# Nanobody design against ribosomal protein S27AE

The target was ribosomal protein S27AE from Actinomycetes, possibly a single domain of it.

Target sequence: MSLLLARTNAEAHLYMELQPCGTCGATEFHPRSSVVMAEGDLASRYHGACPNCGTEREYTFRIPEDIIFPEADRVRFGADEPSELLDPGDWLWVADLYTRHTPADPGGLPDADRARFGRDLATAVAAIEEVLKFVPAGADQVPPEAFFSERGREVYATEPGRFRAARLKAVEYAYRELAEGFLG

Starting nanobody, numbered sequentially along the chain: QVQLQESGGGLVQAGGSLRLSCAASGSIGRIDWMGWYRQAPGKEREFVAGIFIGGTTYYADSVKGRFTISRDNAKNTVYLQMNSLKPEDTAVYYCAVVVAIRYGDDENNVDYYRYWGQGTQVTVSS

All structures and binding effects here came from computational prediction, and none was measured.

## CDR2 and the middle of CDR3

The E107S variant was predicted to engage the target about as strongly as the starting design, which remained the template. In the binder's CDR3, E107 had formed a salt bridge with target R32, while serine found no lasting partner. The backbone hydrogen bond from binder N108 to target H13 also disappeared. Apparently neither interaction was essential.

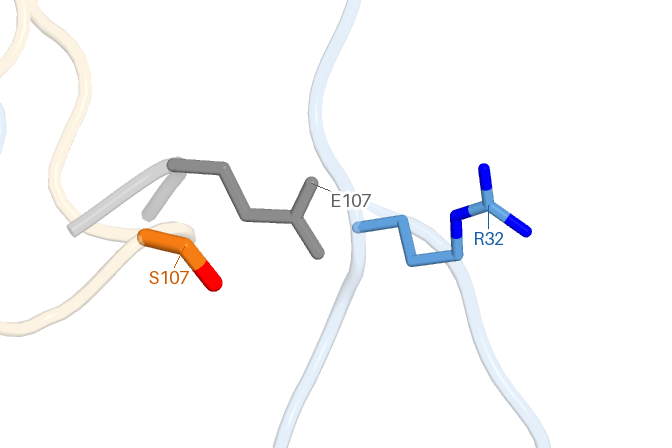
E107S near target R32, with the old side chain in gray, the new one in orange and the target in blue. Throughout, dashed lines are the polar contacts of just the one model drawn; only those that persist from model to model count as bonds in the text.

Modeling suggested that with Y58W and N108L the binder roughly retained its affinity, so the template was unchanged. In CDR2, tryptophan lay against target M37 as tyrosine had, and the larger ring brought no evident benefit. L108 traded the backbone hydrogen bond to target H13 for contact with H30.

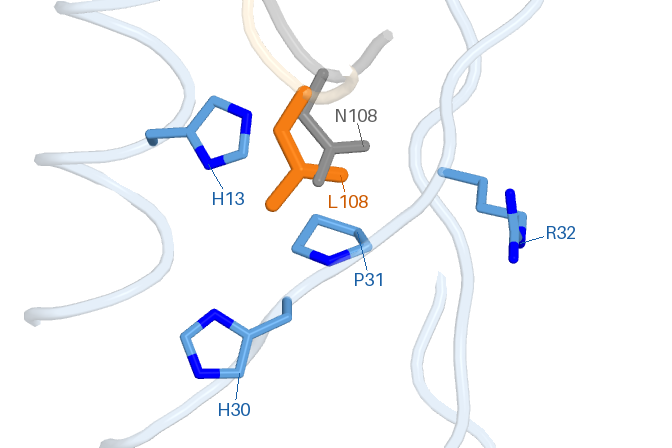
N108L with target H13, H30, P31 and R32.

Y58H with D111N yielded a binder expected to grip the target more firmly, and it became the template. H58 kept the contact with target M37. N111 still hydrogen-bonded to the backbone of target N9, though it no longer nestled against that residue. Elsewhere, binder R45 gained a salt bridge to target E65, and binder R114 and W116 gained hydrogen bonds to the backbone of target I63 and E65, respectively. Removing a negative charge may have suited this acidic target, but neither mutation was tested alone.

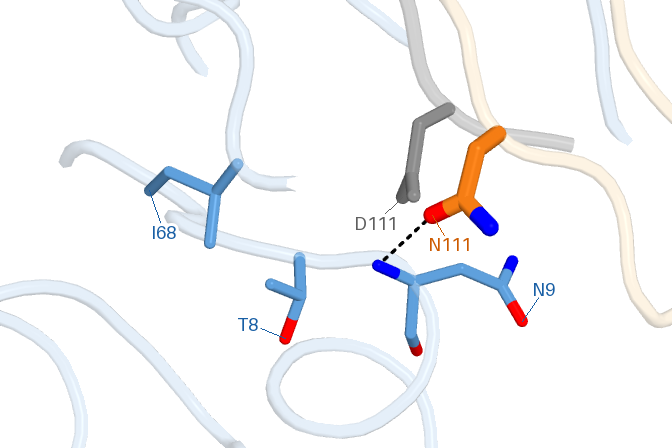
D111N with target T8, N9 and I68.

## The base of CDR3 and the target's strands and loop

The candidate carrying Y112D and Y113R was predicted to bind far more loosely than the template, and no reliable complex could be modeled. Binder Y112 had lain along the target's S33–V35 strand and against S44, hydrogen-bonding to the S33 side chain and the backbone of S33 and S34. Binder Y113 had rested on I67 and F69 in a target loop. Charged side chains were probably poor substitutes for rings on these uncharged surfaces.

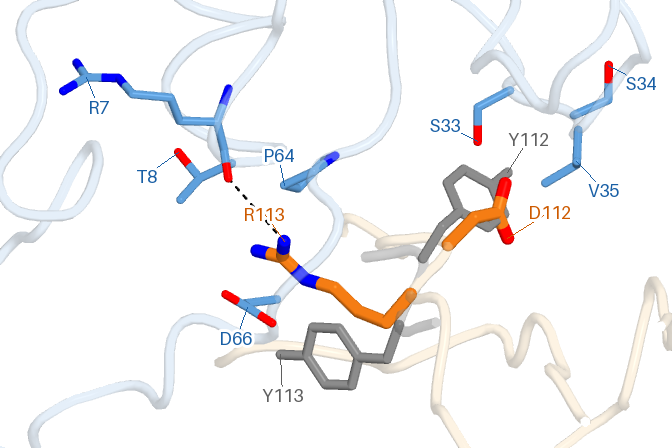
Y112D and Y113R with target residues including S33, S34, V35, P64 and D66.

The V98L variant was predicted to engage the target less strongly than the template. Valine had touched only target V35, while the longer leucine also reached L42 and I63. However, binder Y112 lost its hydrogen bonds to target S33, and binder N108 lost its bond to H13. The added bulk may have nudged CDR3 out of position in this sequence context.

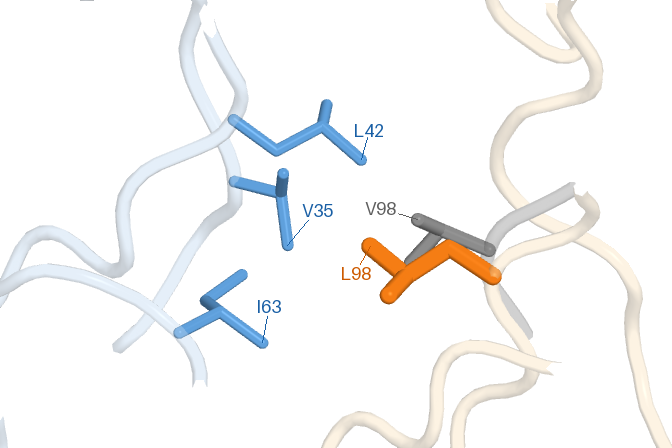
V98L with target V35, L42 and I63.

Modeling suggested that with Y112M, R114S and Y115W the binder lost much of its affinity, and its placement became uncertain. Binder R114 had formed a salt bridge with target D41, leaned on L42 and hydrogen-bonded to the I63 backbone, a reach that serine lacks. Methionine offered neither the ring nor the hydroxyl of Y112. Binder Y115 had touched target I67, but the effect of enlarging it could not be separated from the rest.

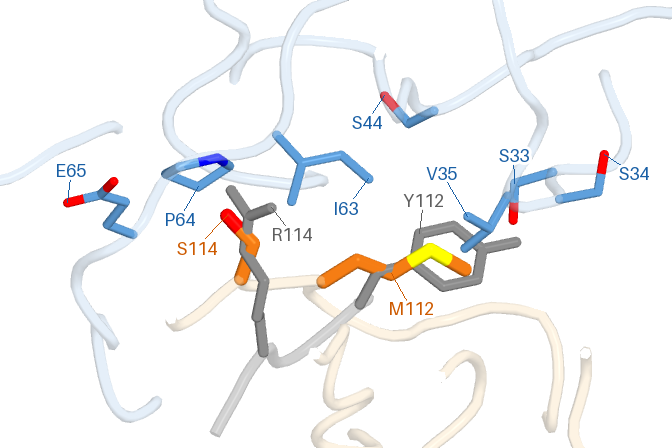
Y112M and R114S with target S33–V35, S44 and I63–E65.

V98I, N111L and Y113I yielded a binder expected to grip far less firmly than the template. I98 touched target L42 and I63 in place of V35. L111, with no polar side chain, lost the hydrogen bond to target N9 and only grazed it, while I113 kept target I67 but lost F69. Binder Y103 picked up contact with N9, including a hydrogen bond. That apparently did not offset the losses, which extended to binder N108's bond to target H13 and binder R114's contact with L42.

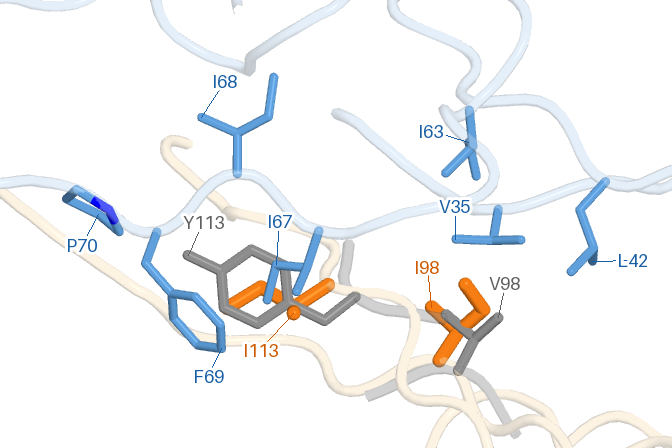
Y113I and V98I with target V35, L42, I63 and I67–P70.

With Y112L and R114E, the computed binding was far looser than the template's, and no dependable binding mode emerged. Leucine could not supply the side-chain hydrogen bonding of tyrosine at the target strand. Glutamate put a negative charge where arginine had paired with target D41, plausibly turning attraction into repulsion.

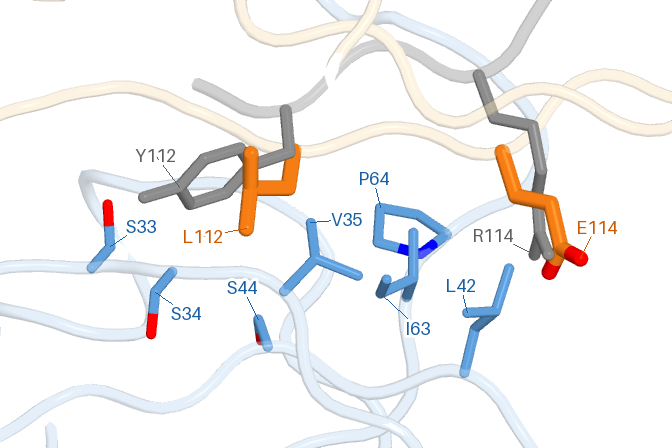
Y112L and R114E with target S33–V35, L42, S44, I63 and P64.

The Y113N variant was predicted to engage the target less strongly than the template. Asparagine still touched target I67 but no longer reached F69. This single mutation suggested that the greasy patch on the target loop preferred a broad ring to a small polar group.

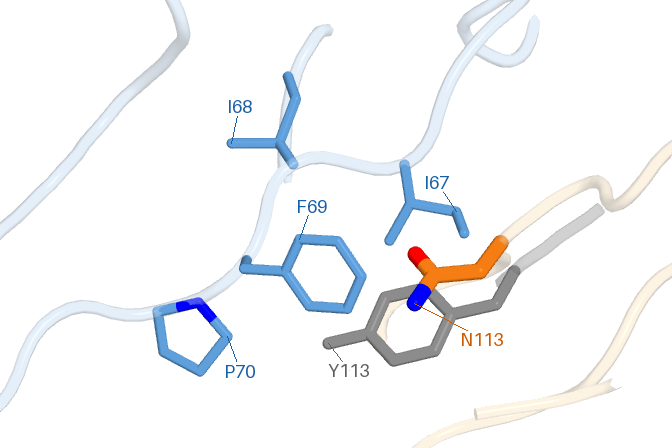
Y113N with target I67, I68, F69 and P70.

Modeling suggested that with F52W, Y113L and R114W the binder lost affinity. In CDR2, F52 had covered target V35, V36 and M37, whereas the bulkier tryptophan only brushed V35 and L42. L113 touched target P64 and I67 but missed F69. W114 lay against target L42, I63 and E65 and made a backbone hydrogen bond with P64, but gave up the D41 salt bridge.

Binder N111 and Y112 gained contact with target N9 and I63, respectively. The binder's framework fared worse, as Y37 stopped leaning on target D41, R45 lost E65 and F47 lost M37. Larger rings seemed to have shifted the fit without improving it.

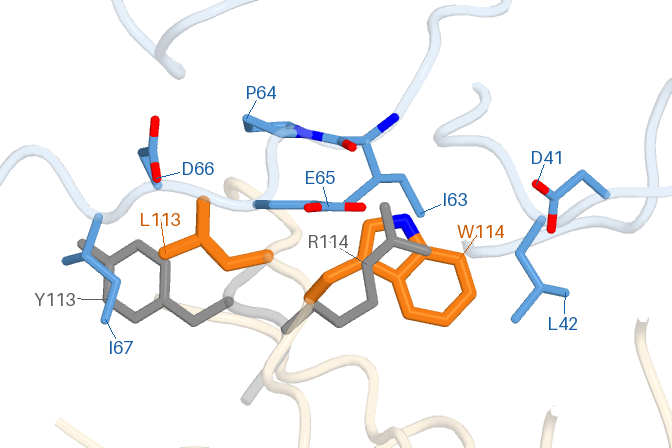
R114W and Y113L with target D41, L42 and I63–I67.

## Along the CDR3 loop

E107Y yielded a binder expected to grip less firmly than the template. In this template E107 had no persistent target partner, and tyrosine found none either. Binder N108's hydrogen bond to target H13 was lost, but that had also happened at no apparent cost with E107S, so the contacts did not fully explain the decline.

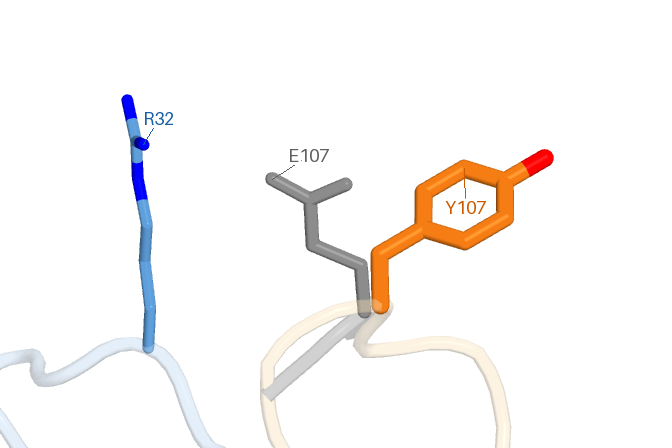
E107Y near target R32.

The candidate carrying V98L, A100E and N109D was predicted to bind more tightly than the template and replaced it. L98 again extended from target V35 to L42 and I63, but this time binder Y112 and N108 kept their hydrogen bonds. Position 100 made no lasting target contact before or after, and position 109 only skimmed target N9 in either form. Since V98L alone had been unfavorable, one or both acidic residues may have helped CDR3 accommodate the leucine, though the contacts did not show how.

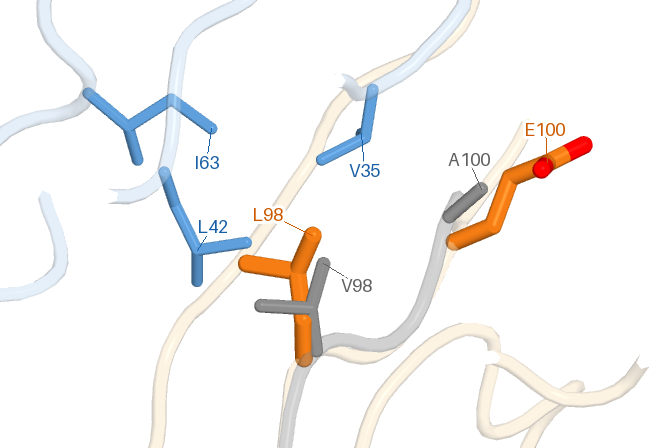
V98L and A100E with target V35, L42 and I63.

The Y112M variant was predicted to engage the target far less strongly than the new template. Methionine kept only the contact with target V35, losing S33, S34 and S44 along with all of the tyrosine's hydrogen bonds. Binder N111 gained a hold on target N9 and binder Y115 reached F69, without making up the difference. Losing Y112 was thus enough for a large predicted drop, and probably contributed to the earlier drops involving this position.

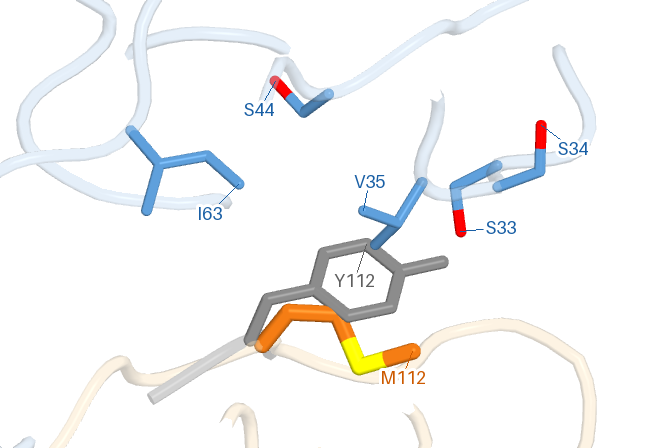
Y112M with target S33, S34, V35, S44 and I63.

Modeling suggested that with N108G, Y112D and Y115N the binder lost much of its affinity, and no trustworthy complex was obtained. Binder N108 had bonded to target H13 through its backbone, which glycine retains but makes more flexible. Asparagine offered less nonpolar surface for target I67 than Y115 had. The loss of Y112 could plausibly account for the drop, leaving the other mutations' roles unknown.

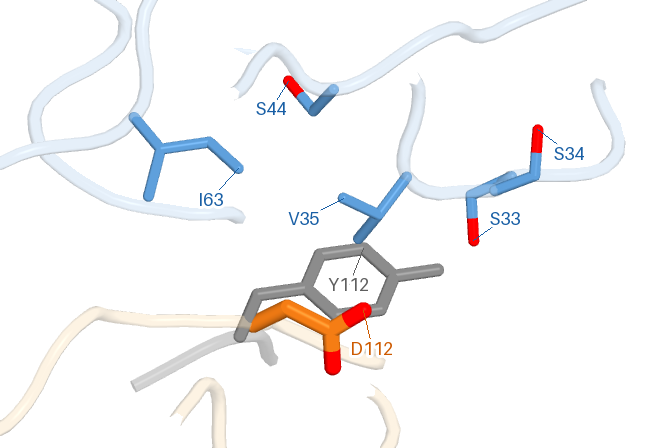
Y112D with target S33, S34, V35, S44 and I63.

G104S yielded a binder expected to grip the target more firmly, and it became the template. Neither glycine nor serine made persistent contact with the target. Serine may have steadied CDR3 by restricting its backbone, but no contact at this position explained the gain.

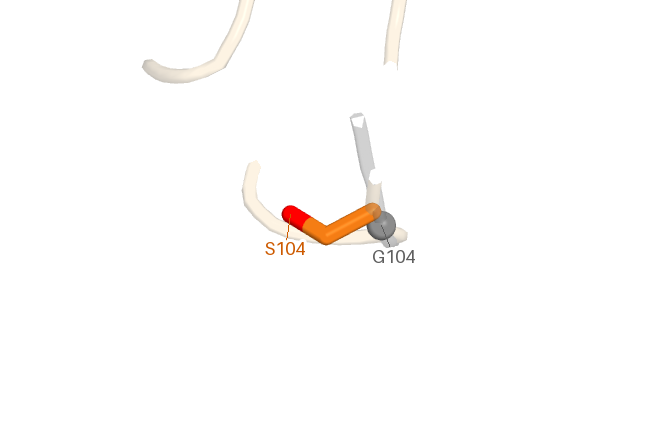
G104S, with no target residue close enough to be drawn.

## The interface as a whole

The best design carried Y58H, V98L, A100E, G104S, N109D and D111N. It was predicted to bind far better than the starting nanobody, with a confidently modeled interface.

Final sequence: QVQLQESGGGLVQAGGSLRLSCAASGSIGRIDWMGWYRQAPGKEREFVAGIFIGGTTHYADSVKGRFTISRDNAKNTVYLQMNSLKPEDTAVYYCAVLVEIRYSDDENDVNYYRYWGQGTQVTVSS

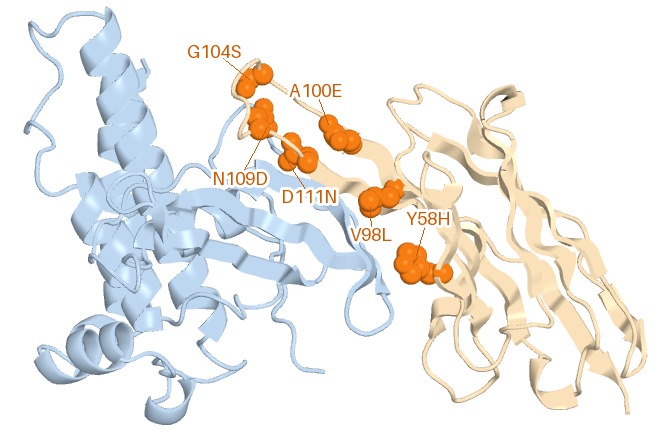
The whole final complex, with the target in pale blue, the binder in pale orange and the side chains that differ from the start as orange spheres.

Above all, the predictions favored tyrosine at binder position 112, where it both covered and hydrogen-bonded to the target's S33–V35 strand. Every candidate replacing it fared far worse. They also favored a ring at 113 that spanned target I67 and F69. Arginine at 114 suited target D41, although its replacements were only tested alongside other mutations.

Around this core, the favored design set binder F47, F52 and H58 against target M37, W33 against L42, Y115 against I67 and Y103 against P70. Binder Y37 met target D41, while R45 and W116 held E65. Leucine at 98 suited the nonpolar patch of target V35, L42 and I63, but was favored only in company with E100 and D109. The binder's salt bridge to target R32 appeared dispensable, while serine at 104 was predicted to help without a direct contact.

The predictions argued against smaller or charged residues at 112 and 113, against tyrosine at 107, and against added bulk that cost existing hydrogen bonds or salt bridges.